Engineer: An exposed phenylalanine, on a helix that begins with several acidic residues, marks this site on a two-component system response regulator from the Bacteroidota/Chlorobiota group.

The target sequence is: MAKKVLLAEDDEDNRDLIVFMVKRSGLDIQLLQAENGQEAVSLAEQHIPDLILMDMQMPVMDGFTAVKIIKATPAIQHIPIIAFTAQARVEDKVLTKSIGCIEHYTKPMDPDELTRLIRKYVNI

The starting 64-residue minibinder is: SLEEEVIEMAEELIREMKEAGMLTGYKERLLDLIMRIAKVHAKFAEKKVKKMKRKFVREKAARQ

Folding the sequences together gives this model.
């Protein structure tokens, strides 16, 4: 069965870019898409993805709040979460690690780096 | 070629954003990535550069 990766990103163009990169990578994964933190939590609970790519700055519910909820939810707290921000501020790196993200990157994702991350955390 | 046209558009947009004081590190990295994508999928890259240009024009007009 195909592994599942959840992308939480409010900007359609940024989601489109990630979709493009995944297609080109040839990775056999199902990409689930959330447009805000609330949808990210709901899809994580519903689908139990193998990896979450979380934009930390989203409307409705931001990524920081979403991560905290996920890590407080026993059924999904095990899922690795990679944080993404437009700027690599030190306080954001410290905060993302403190709430349970395993890595933090700046946007946009380099295609080779995205492929490497998915392979690493999804074991494919 | 379309690839060359897209790369030229992206380079010009970087220059325009810099001159306007609106070039962020994120925007520059994104345009650099789009130029790399143009080498393997020029049509997709063209769409992205044109959309970024439209957003830039709107943002610049709003700053007045």
């Amino acid at each position: 069965m195909a592994k599942k990766v959840l992308l939480a990103e409010d900007d359609e163009d940024n989601r489109d870019l990630i979709v493009f990169m995944v297609k080109r990578s040839g990775l056999d994964i199902q990409l689930l898409q959330a447009e805000n933190g609330q949808e990210a939590v709901s899809l994580a609970e519903q689908h139990i993805p193998d990896l979450i790519l979380m934009d930390m700055q989203m409307p409705v519910m931001d990524g920081f709040t979403a991560v905290k909820i996920i890590k407080a939810t026993p059924a999904i707290q095990h899922i690795p979460i990679i944080a993404f921000t437009a700027q690599a501020r030190v306080e954001d790196k410290v905060l993302t690690k403190s709430i349970g993200c395993i890595e933090h990157y700046t946007k946009p994702m380099d295609p080779d780096e995205l492929t490497r991350l998915i392979r690493k955390y999804v074991n494919i | 070629s379309l690839e060359e046209e897209v790369i030229e558009m992206a380079e010009e947009l970087i220059r325009e954003m810099k001159e306007a004081g609106m070039l962020t590190g994120y925007k520059e990295r994104l345009l650099d990535l789009i130029m790399r994508i143009a080498k393997v999928h020029a049509k997709f890259a063209e769409k992205k550069v044109k959309k970024m240009k439209r957003k830039f024009v709107r943002e610049k007009a709003a700053r007045q």

Analyst: That is target F20. With L17, P108 and P111 it offers a nonpolar surface, bordered by acidic D11, E12, D13, D16 and D110. The binder meets the site with helices 2 and 3. Every structure and outcome here is a computed prediction, with no laboratory measurement behind it. Each mutant is compared with the parent, the best design so far.

Engineer: What is your best estimate of how R36P affects binding?

Analyst: It weakens it greatly, by this estimate. Binder R36, in helix 2, forms a salt bridge with target D110, and with proline there the binder cannot be placed reliably. Proline removes the charge and probably distorts the helix, and either could matter.

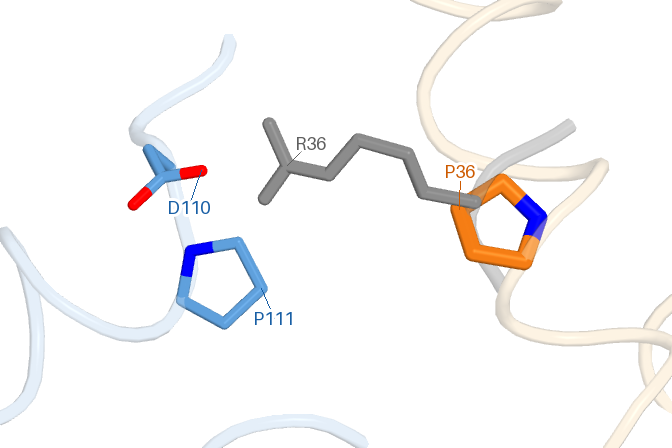
R36P is shown with target D110 and P111, with the old side chain gray, the new one orange and target residues blue. Only one of the repeated predictions is pictured each time, with dashes for its possible hydrogen bonds; some don't hold up in repeat predictions, and the text doesn't count them.

Engineer: Does F44H strengthen binding?

Analyst: No, predicted binding gets far weaker. Binder F44, in helix 3, lies against target D16, L17 and F20, while histidine reaches only F20. The smaller, more polar ring seems to cover this patch poorly, and a new hydrogen bond from binder K48 to the target's D13 backbone does not compensate.

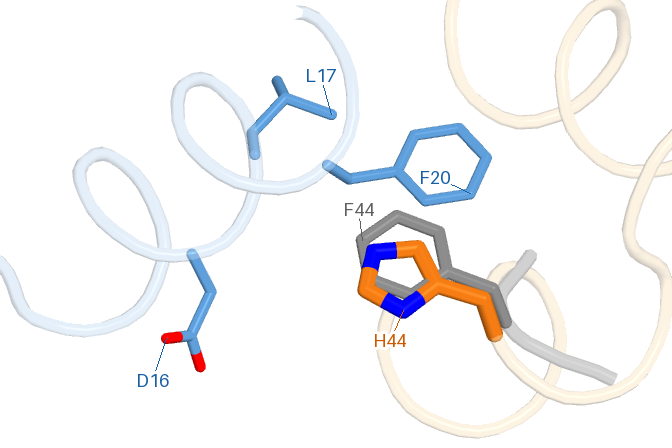
F44H is shown with target D16, L17 and F20.

Engineer: For L33N, which way does binding move?

Analyst: No real change is predicted, so the parent stays. Binder L33, in helix 2, touches target L17, P108 and P111. Asparagine keeps only P111 but adds a hydrogen bond to the backbone of target M109, which may offset the lost packing.

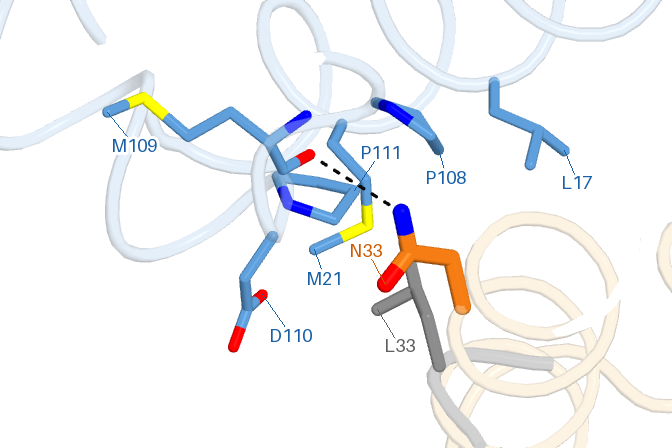
L33N is shown with target L17, P108, M109 and P111.

Engineer: Would you estimate that L30Y with I37V strengthens, weakens or preserves binding?

Analyst: Preserves it, by this estimate, and neither edit is kept. In helix 2, binder position 30 trades target P108 for L17, while the shorter valine at 37 still reaches target F20. Binder R29 also loses its packing against P108. The pair looks like an even exchange, though the separate effects are unknown.

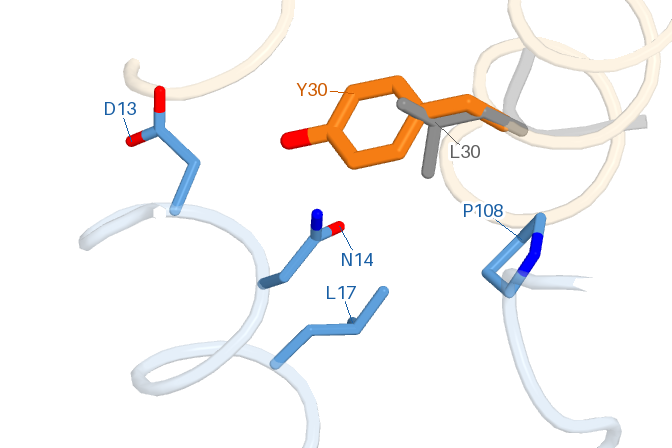
L30Y is shown with target D13, N14, L17 and P108.

Engineer: Does H41D make the binder hold more tightly?

Analyst: Yes, modelled binding strengthens, and D41 joins the parent. This binder loop residue rests against target F20 both before and after, so the contacts do not explain the gain. A negative charge might suit nearby target R24, but no salt bridge appears.

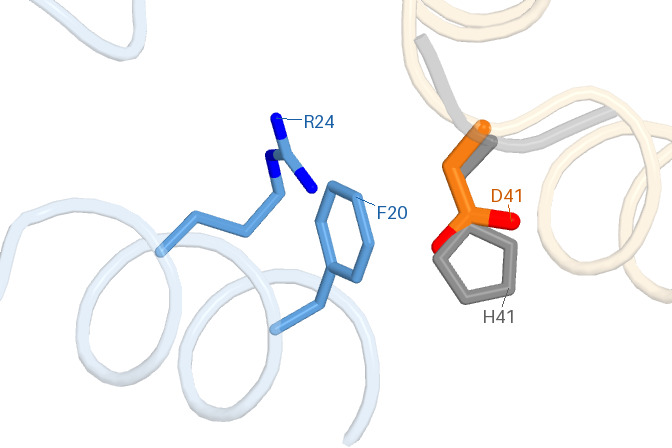
H41D is shown with target F20 and R24.

Engineer: In which direction does L30Q take binding?

Analyst: Downward: predicted binding deteriorates, and the edit is set aside. Glutamine keeps leucine's contact with target P108 and adds a hydrogen bond to target D11. However, binder K55 loses its salt bridge to D11, binder F44 leaves target L17, and binder Y26 switches its hydrogen bond from target N14 to D11. The rearrangement may cost more than the new bond returns.

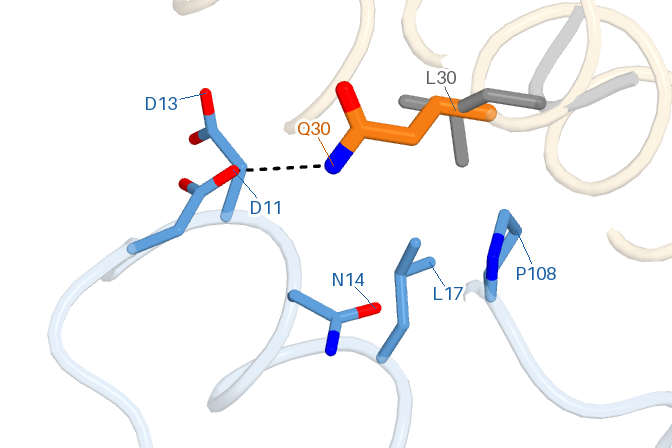
L30Q is shown with target D11, N14, L17 and P108.

Engineer: What is your estimate for L33K?

Analyst: Weaker binding, by this estimate, so L33 stays. Lysine forms a salt bridge with target D110 and still touches P108, but gives up L17 and P111. Binder K51 also loses its bridge to target D13. Since neutral asparagine is tolerated here, the trouble may be placing a charge beside nonpolar surface.

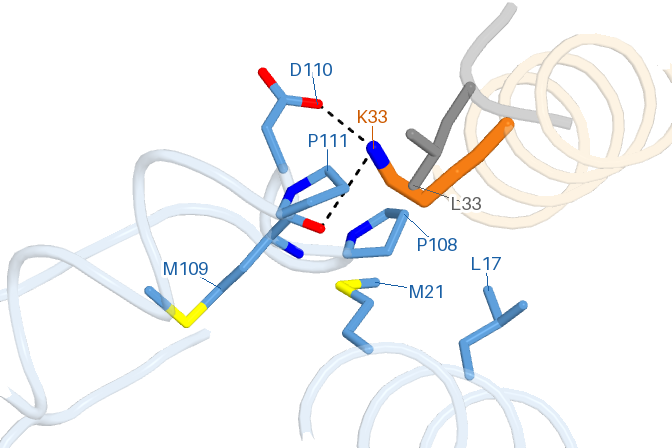
L33K is shown with target L17, P108, D110 and P111.

Engineer: Is binding stronger with R29P?

Analyst: No, it is predicted to be far weaker. Binder R29, in helix 2, hydrogen bonds to the backbone of target A86 and K107 and leans on P108. Proline retains only the P108 contact. It cannot donate those hydrogen bonds and may strain the helix, which plausibly outweighs the new contacts of binder Y26 and L30.

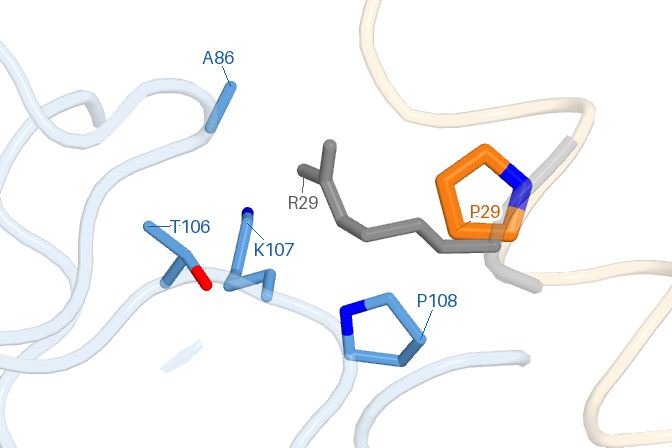
R29P is shown with target A86, K107 and P108.

Engineer: Which way does binding go for K48N?

Analyst: Downward, in the prediction, and the parent stands. Binder K48, in helix 3, lies along target D13 and forms salt bridges with D13 and D16. Asparagine only grazes D13, and binder K51 loses its bridge to target E12. The short, neutral side chain apparently offers little to replace the charge pairing.

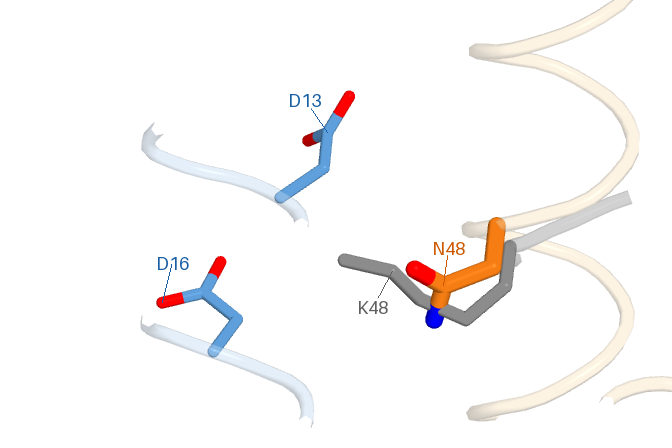
K48N is shown with target D13 and D16.

Engineer: And your best estimate for K48M?

Analyst: It strengthens binding, by this estimate, and is carried forward. Methionine also gives up lysine's salt bridges, but it settles against target D13 and L17, while binder K51 picks up a bridge to target D16. Binder F44 loses L17, and binder Y26 shifts from target N14 to D11. A long nonpolar side chain seems useful here, perhaps because a neighbour can take over some charge pairing.

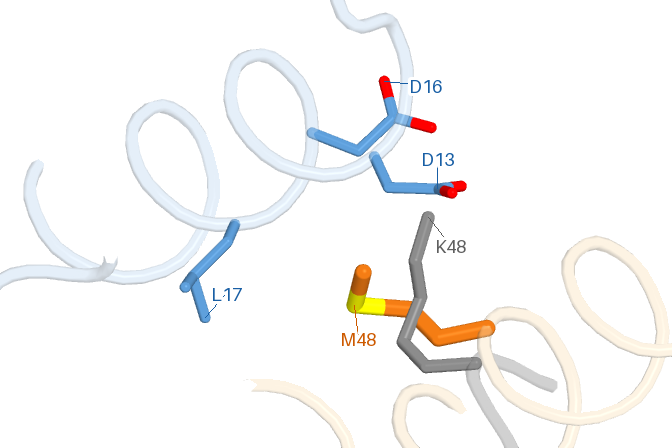
K48M is shown with target D13, D16 and L17.

Engineer: Does L30Q together with K47Y strengthen binding?

Analyst: Yes, computed binding improves, and both edits enter the parent. Binder Q30 keeps target P108 and adds a hydrogen bond to D11. In helix 3, binder K47 has no steady contact, whereas tyrosine hydrogen bonds to target D16. Binder K27 and K51 gain salt bridges to target D13, though K51 loses E12. L30Q alone hurts an earlier parent, but the background has since changed, so neither edit can take sole credit.

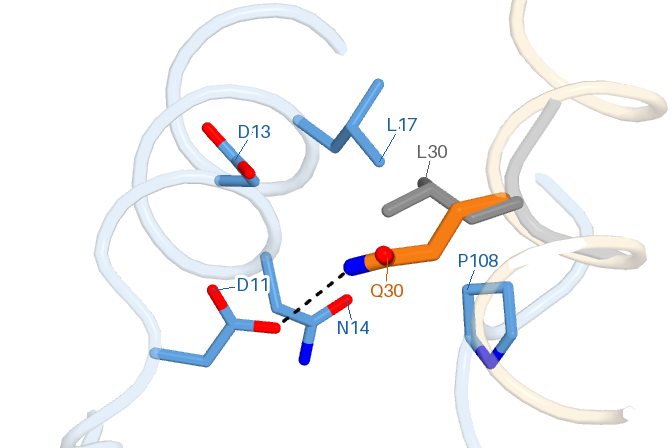
L30Q is shown with target D11, D13 and P108.

Engineer: For L2F with D32N, what is the direction of any change?

Analyst: There is essentially none in predicted binding, and neither edit is kept. Binder position 2, in helix 1, and position 32, in helix 2, make no lasting target contact before or after, which probably explains the indifference.

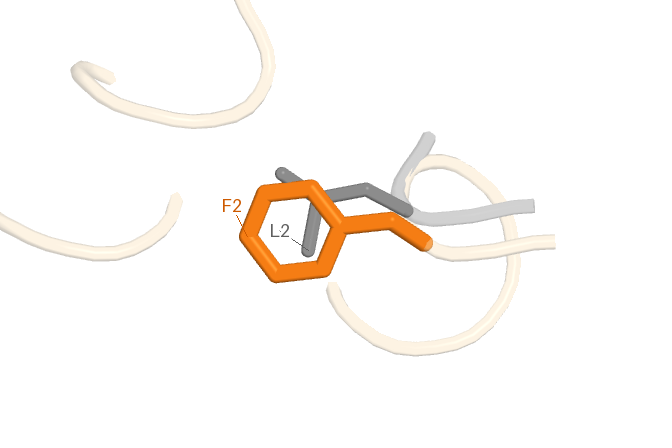
L2F is shown, with no target residue close enough to draw.

Engineer: How would you estimate D32N alone?

Analyst: It preserves binding, by this estimate, leaving the parent unchanged. Neither aspartate nor asparagine steadily engages the target, so this negative charge on the binder appears dispensable.

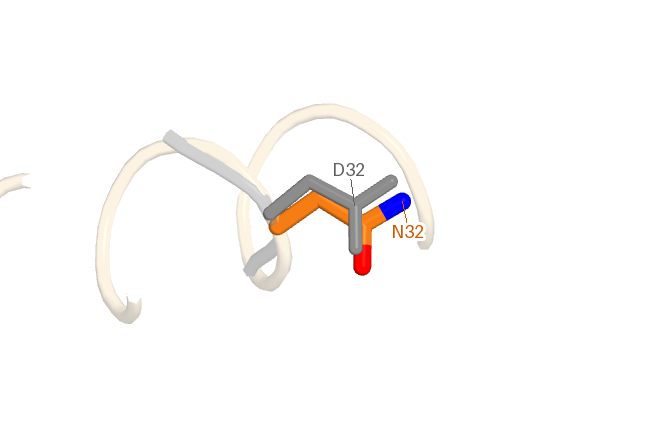
D32N is shown, with no target residue close enough to draw.

Engineer: Do D32E and M48Q together strengthen binding?

Analyst: No, expected binding falls sharply. Binder position 32 still has no steady contact. Binder M48 covers target D13, D16 and L17, whereas glutamine makes only a hydrogen bond to the D13 backbone, and binder Y47 loses its bond to D16. Lost packing at 48 is the likelier cause, although M48Q is not seen alone.

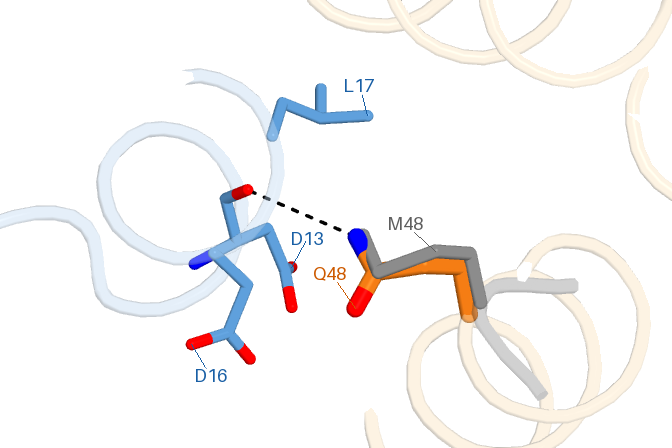
M48Q is shown with target D13, D16 and L17.

Engineer: Where does binding move with I34V and V40I?

Analyst: It stays about level in the prediction, so neither helix 2 edit is adopted. Binder position 34 only brushes target L17 either way. Isoleucine at 40 keeps valine's contact with target R24 and adds F20, but the extra contact brings the pair no evident benefit.

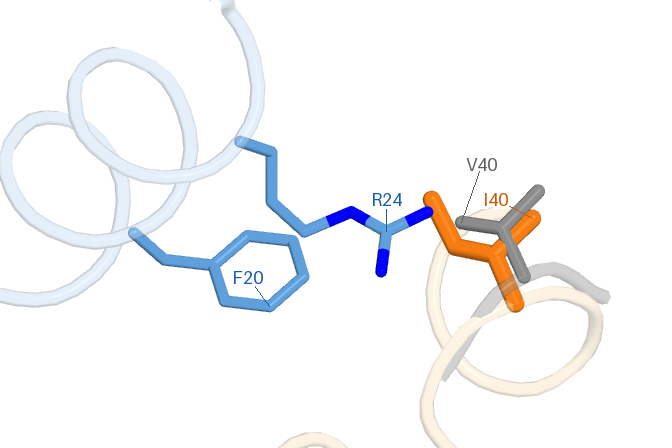
V40I is shown with target F20 and R24.

Engineer: What do you estimate for I37Y with Y47R?

Analyst: The pair weakens binding, by this estimate. Binder I37 touches only target F20, while tyrosine also reaches L17, M21 and P111. Arginine at 47 loses the hydrogen bond to target D16 and finds no steady partner, despite the acids nearby. That loss, or crowding by the larger ring at 37, could be responsible.

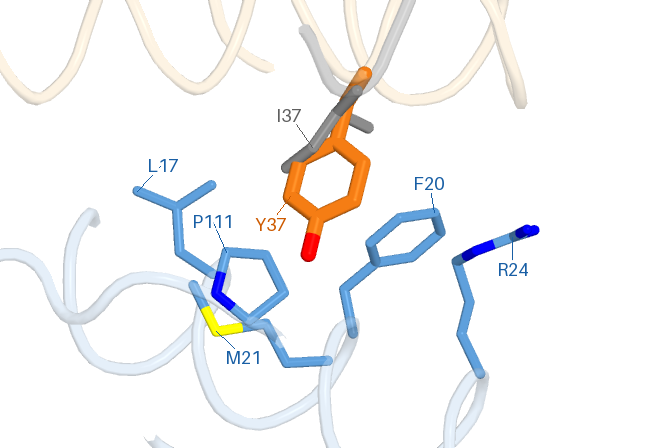
I37Y is shown with target L17, F20, M21 and P111.

Engineer: Which design comes out best overall?

Analyst: The one carrying L30Q, H41D, K47Y and K48M. It is predicted to bind far better than the start, with a confidently modelled interface.

Its sequence is: SLEEEVIEMAEELIREMKEAGMLTGYKERQLDLIMRIAKVDAKFAEYMVKKMKRKFVREKAARQ

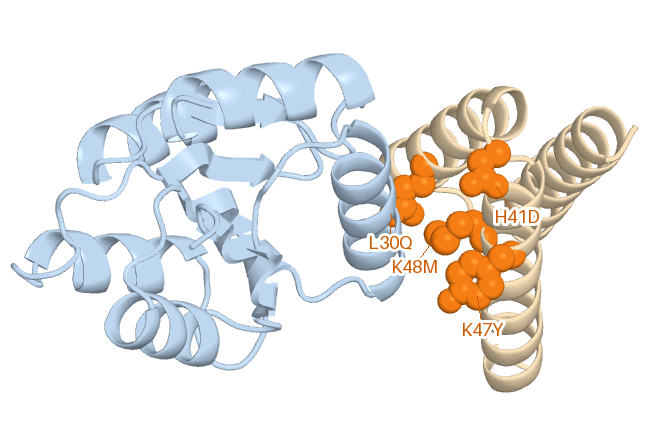
The final complex is shown with the target pale blue, the binder pale orange and the side chains that differ from the start as orange spheres.

Engineer: What does this target want from a binder?

Analyst: The predictions favor nonpolar cover for target L17, F20, P108 and P111, supplied by binder L33, I37, an aromatic F44 and a long, flexible M48. On the target's loops they favor two binder arginines: R29 for the backbone of A86 and K107, and R36 for D110.

Along the acidic edge, they favor hydrogen bond donors and lysines. Binder Y26 and Q30 meet target D11 and binder Y47 meets D16, with Q30 and Y47 supported only as a pair. Binder K27, K51 and K55 supply salt bridges. Aspartate is preferred to histidine at binder position 41, for unclear reasons.

The predictions argue against proline at binder positions 29 and 36, lysine at 33, histidine at 44, and asparagine or probably glutamine at 48. They also favor judging each new contact by what it displaces, since several mutants gain a hydrogen bond or salt bridge and still fare worse.